Interviewer: The target is Globin-1 from Cacopsylla melanoneura, possibly just one domain of it: MDITTSYEKQVQDISDDRLEAVVQSIDVVKRDIDGFGAEIFTTLFKEHPEYLSLFTRLRDIPRDQLEDNIHFKRHAKSVVTAVAHTVTNLRNSSLVLPELERLGVEHLRRKVQPEQFTAVNGVILKVISGKVSDPEILATWKEILNIISNFIASSPGWFNKLEPIYPLLQGGPINWKLYIVAVGRKNCLSG

The starting nanobody is: QVQLVESGGGLVQAGGSLRLSCAASGRTSSDGTSGWFRQAPGKEREFVAAIELSDGSTYYADSVKGRFTISRDNAKNTVYLQMNSLKPEDTAVYYCAATNFAPPLPEDEDFYTYWGQGTQVTVSS

Predicted starting complex, target first:
């Protein structure tokens, strides 16, 4: 099964009611895009201080000046707007999947490792859990973020770093055990 | 599917002005970004300007700051590039580009998903 068909089947398994509830919860995020994005990145750099070196325009900025820095604000806004757009349009695979593939390729070209890119999923979910208390909505968010990260990690750009296992992933349903081992992520699908 | 159509290119004398338009169809969100890139013959494509559609935030290459202005009309799904004080070195094919979210580096073409066919701008001395 190709990665597009796998994505579409996973999204189809999310009921319309569950997806609508997640999409409506995005209004909480959109009320303060800059604040939400800042919380994601400050949490990420608190939990992974070494990841700051990946941001060439931020790595020399004193920690107490990061949130006022224009490049920090741009990146924070980028993550929030990308997540909001992708989740809102999750069922429109012809719109979303080319955008996700390009996002993955761009991060690989900047030498972001797969585990570093997807560590943001856990941080996003953590920040959302401070804004949304309904555990069913949070569980659906986690499923959606996993579907998105699995698609990105299966794209050809990321696959070049996983070349030894690439043939196994192309032959059928995504083998989550091989995928988790290859990208070094603990809970990509399950959290 | 987003489609972009540029218009407004042409021949102009140095010191003159042109206004480029980029009409978008099929766009699903006003949270996106539109930009202009240009490519002179034999050169790599380079960033010119970008605008965030939600709040109107703008970004410019240093070579065009103070001469070019990017603007938007969200009701018409159209982005404009007003080019004043044109120089022969502004001669290029100008491309409209778009993405449905805010790119972290608005000057980096790799973040833009949709591209127009380009419109020629020629500035004579």
């Amino acid at each position: 099964m190709d990665i597009t068909t796998s994505y579409e089947k996973q999204v189809q398994d999310i009921s319309d009611d569950r997806l609508e509830a997640v999409v409506q919860s995005i209004d909480v995020v959109k009320r303060d895009i800059d604040g939400f994005g800042a919380e994601i990145f400050t949490t990420l750099f608190k939990e992974h201080p070494e990841y700051l070196s990946l941001f060439t325009r931020l790595r020399d900025i004193p920690r107490d000046q990061l949130e006022d820095n224009i490049h920090f604000k741009r990146h924070a806004k980028s993550v929030v707007t990308a997540v909001a757009h992708t989740v809102t349009n999750l069922r429109n695979s012809s719109l979303v999947l080319p955008e996700l593939e390009r996002l993955g390729v761009e991060h690989l070209r900047r030498k972001v490792q797969p585990e570093q890119f997807t560590a943001v999923n856990g941080v996003i979910l953590k920040v959302i859990s401070g804004k949304v208390s309904d555990p069913e909505i949070l569980a659906t968010w986690k499923e959606i973020l996993n579907i998105i990260s699995n698609f990105i990690a299966s794209s050809p750009g990321w696959f070049n770093k996983l070349e030894p296992i690439y043939p196994l992933l192309q032959g059928g349903p995504i083998n989550w055990k091989l995928y988790i081992v290859a990208v070094g992520r603990k809970n990509c699908l399950s959290g | 599917q987003v489609q972009l159509v540029e218009s407004g290119g042409g021949l102009v004398q140095a010191g003159g002005s042109l206004r480029l338009s980029c009409a978008a169809s099929g766009r699903t969100s006003s949270d996106g970004t539109s930009g202009w890139f240009r490519q002179a013959p034999g050169k790599e494509r380079e960033f010119v300007a970008a605008i965030e559609l939600s709040d109107g935030s703008t970004y410019y290459a240093d070579s065009v700051k103070g001469r070019f202005t990017i603007s938007r009309d969200n009701a018409k799904n159209t982005v404009y590039l007003q080019m004043n004080s044109l120089k022969p070195e502004d001669t290029a094919v100008y491309y409209c580009a778009a993405t449905n979210f805010a790119p972290p580096l608005p000057e980096d073409e790799d973040f833009y998903t949709y591209w127009g066919q380009g419109t020629q701008v020629t500035v004579s001395s």

Designer: All structures and binding effects here are computed rather than measured, and reflect how a structure prediction model judges the interface.

Interviewer: Numbering sequentially along each chain, take S54N in the binder's CDR2. Is it an upgrade for binding?

Designer: The starting design has no reliable pose, so Ser54 has no assignable contacts. The prediction is a sideways move, and the pose stays uncertain. The start remains the running best.

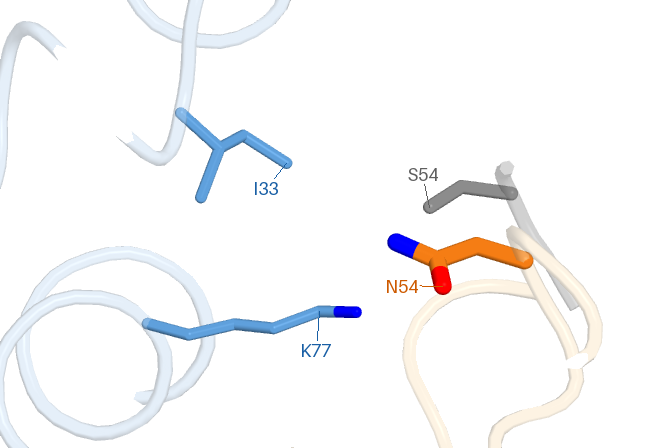
S54N near target Ile33 and Lys77, with the old side chain gray, the new one orange and target residues blue. These views use one predicted model apiece and draw its polar contacts as dashes; only those that persist from model to model count as bonds in the text.

Interviewer: If P103E and L105M were made in CDR3, would binding suffer?

Designer: Neither Pro103 nor Leu105 has dependable contacts yet. Yes, predicted binding suffers, so both mutations are dropped. With the pose still unsettled, contacts cannot explain why.

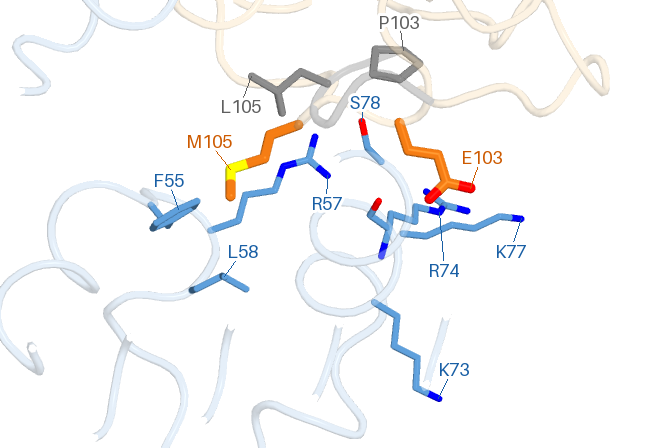
P103E and L105M, with target residues including Arg57, Arg74, Lys77 and Ser78.

Interviewer: Does L105E alone damage the interface?

Designer: Again, Leu105 has no established partner. No, binding is predicted to benefit, and this becomes the running best. A pose emerges in which Glu105 lies against target Arg57 and forms salt bridges with it and Arg110. A negative charge probably anchors the loop between these arginines as leucine cannot.

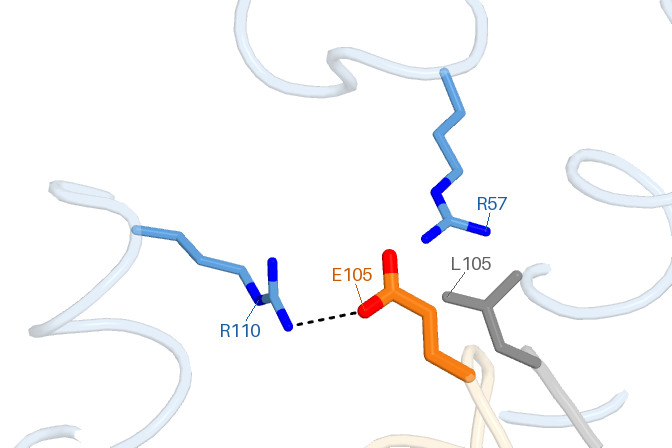
L105E with target Arg57 and Arg110.

Interviewer: If the binder also carried Y59E and Y112T, would binding get stronger?

Designer: Tyr59 in CDR2 rests against target Arg74, and Tyr112 in CDR3 makes a backbone hydrogen bond to target Arg102. No, predicted binding weakens sharply and the pose becomes unreliable, so we keep neither. Glutamate may be a poor substitute for a flat ring against arginine, but either mutation could be responsible.

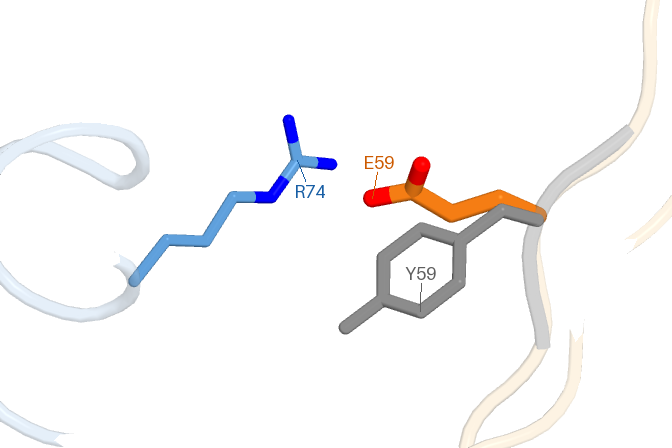
Y59E with target Arg74, the variant laid onto the earlier design's pose.

Interviewer: Is F101P with Y112Q an upgrade over the running best?

Designer: Phe101 in CDR3 packs against target Thr81, Ala82 and Leu103, while Tyr112 has its backbone bond to Arg102. No, it's a large predicted downgrade, with no trustworthy pose, and is discarded. Proline removes a broad hydrophobic surface and constrains the backbone, though the loss of Tyr112 may also matter.

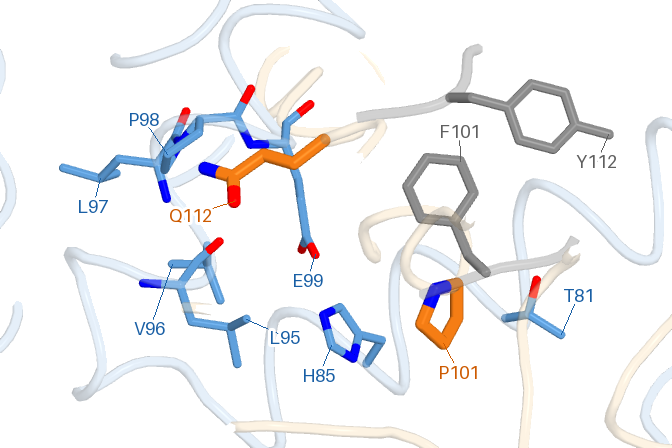
F101P and Y112Q laid onto the earlier design's pose, with target residues including Thr81, His85 and Glu99.

Interviewer: Would binding suffer with F101L and D108N?

Designer: Phe101 sits on that same patch, and binder Asp108 pairs with target Arg110, close to the like-charged Glu106. Yes, predicted binding suffers badly and the pose is lost, so neither stays. Leucine may underfill the patch, and asparagine cannot form a salt bridge. Their effects can't be separated.

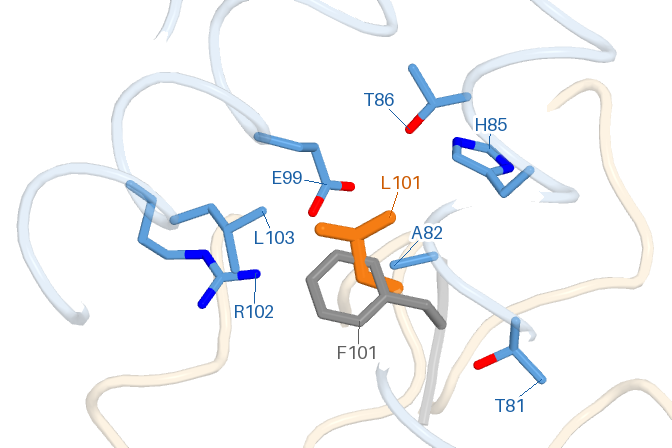
F101L with target residues including Thr81, Ala82, His85 and Leu103.

Interviewer: Can you tell me whether E107D with D110G harms the interface?

Designer: In CDR3, Glu107 forms a salt bridge with target Arg57. Asp110 forms one with target Arg109 and makes a backbone bond to Arg102, but presses against the negative Glu106. No, binding is expected to benefit greatly, making this the running best.

Asp107 now only grazes Arg57, and Gly110 hardly reaches Arg102 and Glu106. Binder Tyr112 loses its bond to Arg102, while in CDR1, Thr28 gains packing on target Leu95 and Asp31 on Thr81. Less repulsion and a more flexible loop may let the binder settle better, though neither mutation can be credited alone.

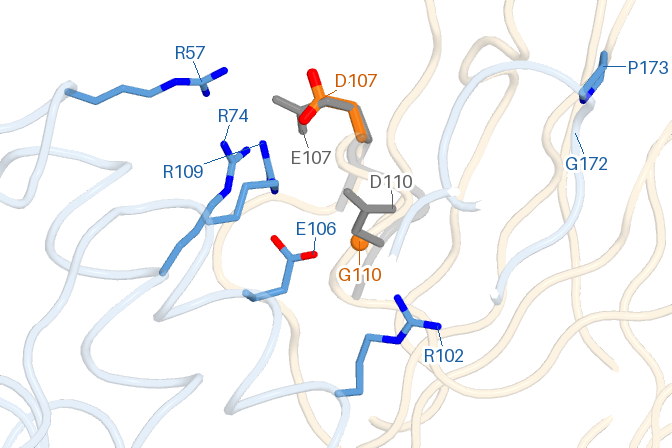
E107D and D110G, with target residues including Arg57, Arg102, Glu106 and Arg109.

Interviewer: Would F111W make binding stronger?

Designer: Phe111 in CDR3 lies against target Glu106 and Arg110. Yes, it's predicted to get much stronger, and this variant becomes the running best. Trp111 keeps both contacts and also reaches target Leu103 and His107. The larger ring probably covers this helical surface more fully, outweighing binder Pro106's lost contact with Arg74.

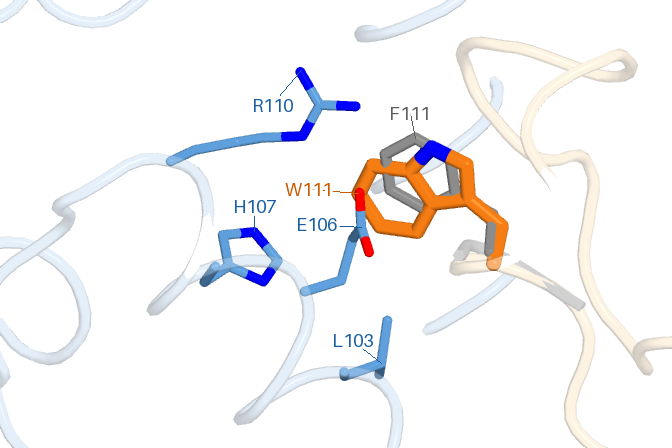
F111W with target Leu103, Glu106, His107 and Arg110.

Interviewer: Is E105D an upgrade?

Designer: Glu105 now pairs with target Arg110 and sits near Glu106. No, it's a sideways move in the predictions, so glutamate stays. Asp105 keeps the salt bridge and is no longer close to Glu106. Charge seems to matter more than length here.

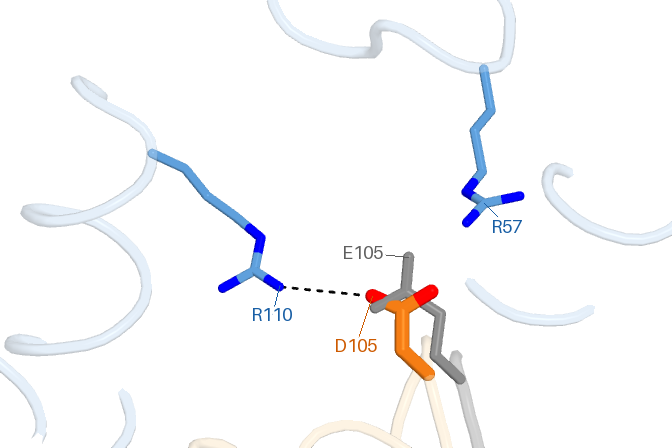
E105D with target Arg57 and Arg110.

Interviewer: If E105L were made, would binding suffer?

Designer: It replaces the same glutamate, paired with target Arg110. Yes, modelled binding suffers, and Glu105 is retained. Leucine packs against target Arg57, but that apparently doesn't repay the lost salt bridge.

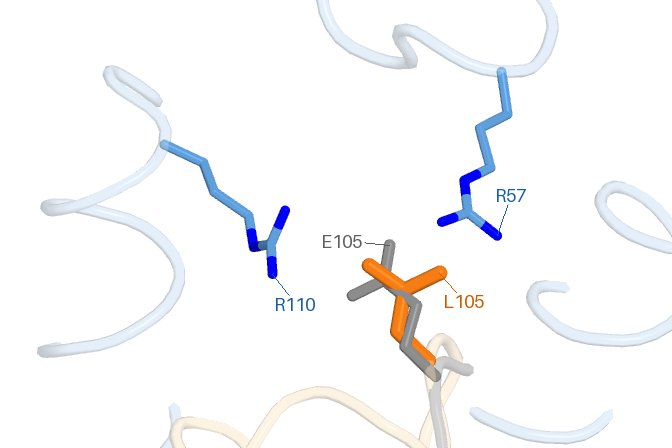
E105L with target Arg57 and Arg110.

Interviewer: Does P103M damage the interface?

Designer: Binder Pro103 only brushes target Ser78. Yes, predicted binding declines, so proline stays. Methionine makes just marginal contact with target Arg74 and Ser78, and Glu52 in CDR2 loses its salt bridge to Lys77. Proline's rigidity may hold the loop in a shape that suits the rest of the interface.

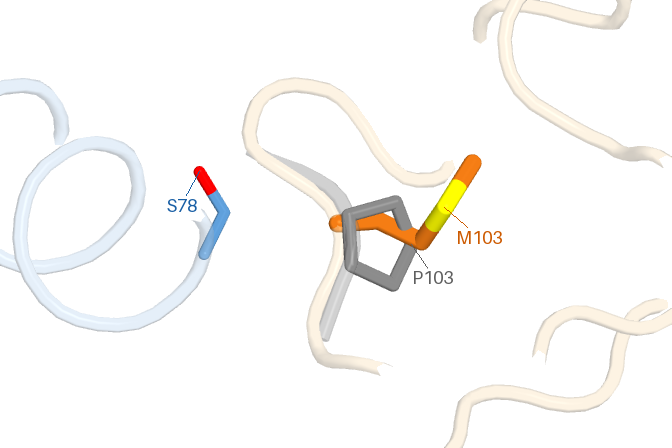
P103M with target Ser78.

Interviewer: With E109P and W111F, would binding get stronger?

Designer: Binder Glu109 has no consistent target contact, while Trp111 spans target Leu103, Glu106, His107 and Arg110. No, it's predicted to weaken greatly, and the running best stands.

Pro109 finds no steady partner either, and Phe111 keeps only Glu106. Binder Thr113 comes off target Pro98, although Glu105 regains Arg57 and Pro106 regains Arg74. The smaller ring is a likely cause, given F111W alone, but the proline could contribute.

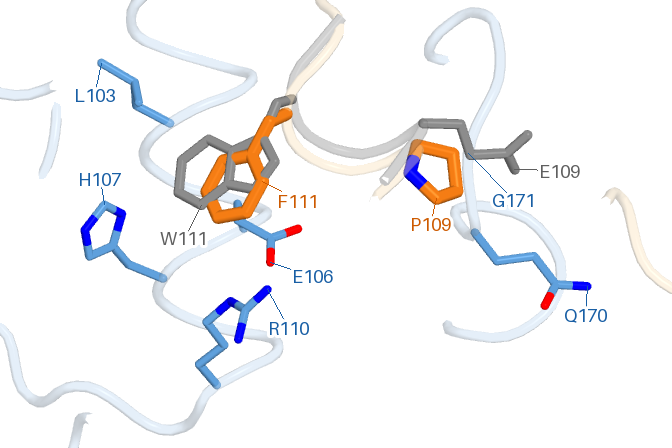
E109P and W111F, with target residues including Leu103, Glu106, His107 and Arg110.

Interviewer: Is D31S with G110D an upgrade?

Designer: Binder Asp31 pairs with target Lys30 and rests on Thr81, while Gly110 scarcely touches Arg102 and Glu106. No, the predicted downgrade is large, and neither is kept.

Ser31 holds Thr81 but loses the salt bridge. Asp110 recovers its bonds to Arg102 and Arg109, and again crowds Glu106. Elsewhere, binder Glu105 engages Arg57, Asp108 moves away from Glu106, and Thr113 leaves Pro98. The missing lysine pairing, the returning repulsion or both could outweigh the gains.

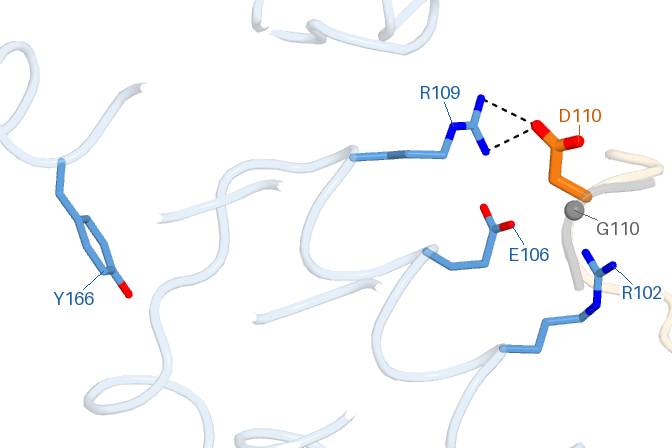
G110D with target Arg102, Glu106, Arg109 and Tyr166.

Interviewer: Would binding suffer under S29P and E105A?

Designer: Ser29 in CDR1 lies against target His85, and Glu105 pairs with Arg110 near Glu106. Yes, binding is expected to suffer, so both are dropped. Pro29 has no stable contact, neighboring Thr28 loses target Leu95, and Ala105 merely skims Arg57. That fits a need for negative charge at 105, but the disturbed CDR1 may share the blame.

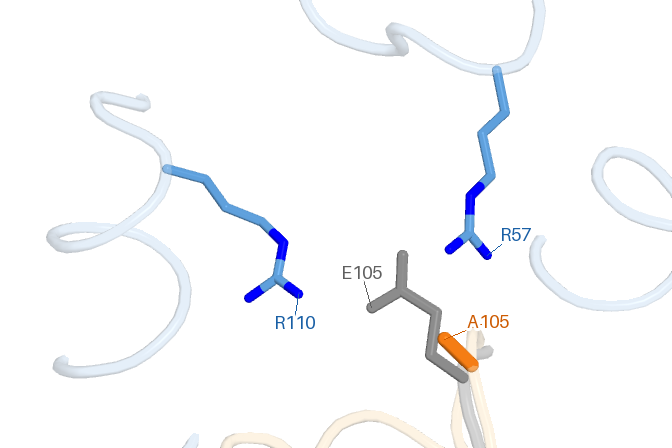
E105A with target Arg57 and Arg110.

Interviewer: Can you tell me whether T113S hurts the interface?

Designer: Thr113 in CDR3 packs against target Pro98 and Glu99. No, predicted binding holds, and the running best is unchanged. Serine only grazes Glu99 and Arg102, and binder Tyr114 loses its hydrogen bond to the backbone of target Leu95. The contacts don't explain why these losses cost so little.

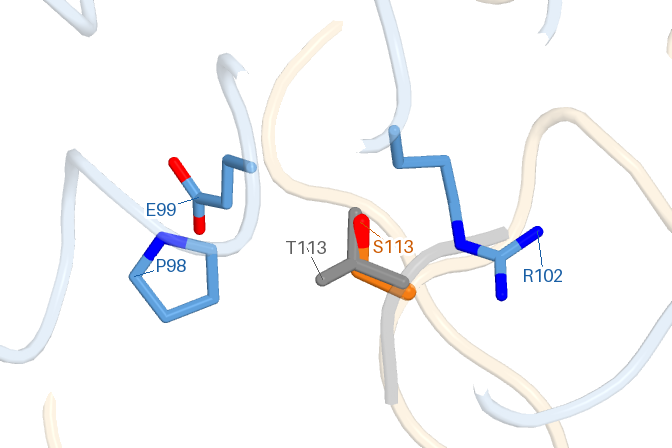
T113S with target Pro98, Glu99 and Arg102.

Interviewer: Which design comes out best overall?

Designer: The one carrying L105E, E107D, D110G and F111W, which has a confident modelled interface and far better predicted binding than the start: QVQLVESGGGLVQAGGSLRLSCAASGRTSSDGTSGWFRQAPGKEREFVAAIELSDGSTYYADSVKGRFTISRDNAKNTVYLQMNSLKPEDTAVYYCAATNFAPPEPDDEGWYTYWGQGTQVTVSS

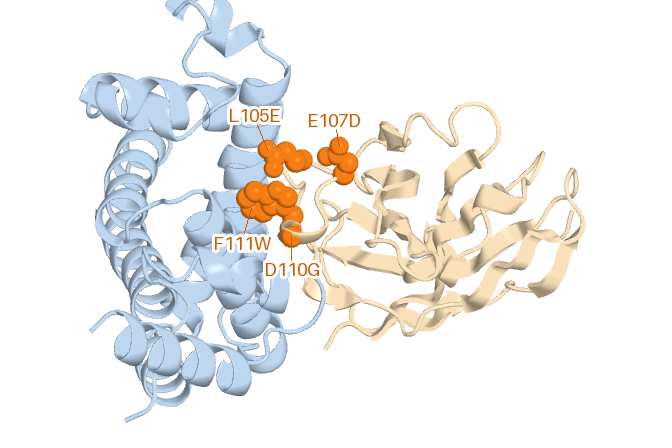
The final complex, with the target pale blue, the binder pale orange and side chains that differ from the start as orange spheres.

Interviewer: What does this target want from a binder?

Designer: The predictions favor a CDR3 that combines aromatic packing with well-placed negative charge. The clearest preferences are tryptophan at binder position 111, covering target Leu103, Glu106, His107 and Arg110, and glutamate or aspartate at 105, pairing with Arg110. Proline at 103 does better than methionine, probably by shaping the loop.

Evidence from paired mutations supports Asp107 with Gly110, Phe101 on target Thr81, Ala82 and Leu103, and Asp108 beside Arg109 and Arg110. It also suggests keeping binder Tyr59 against Arg74, Asp31 against Lys30, Ser29 against His85, and Tyr112. In the final model, binder Glu52 and Asp55 hold target Lys77, and Asn100 and Tyr114 hydrogen-bond to Glu99. Position 113 tolerates serine.

The predictions argue against shrinking the aromatic anchors, removing the charge at 105 and, less certainly, placing an acid at 110 against target Glu106. On this arginine-rich surface, an extra salt bridge appears useful only when the rest of the loop still fits.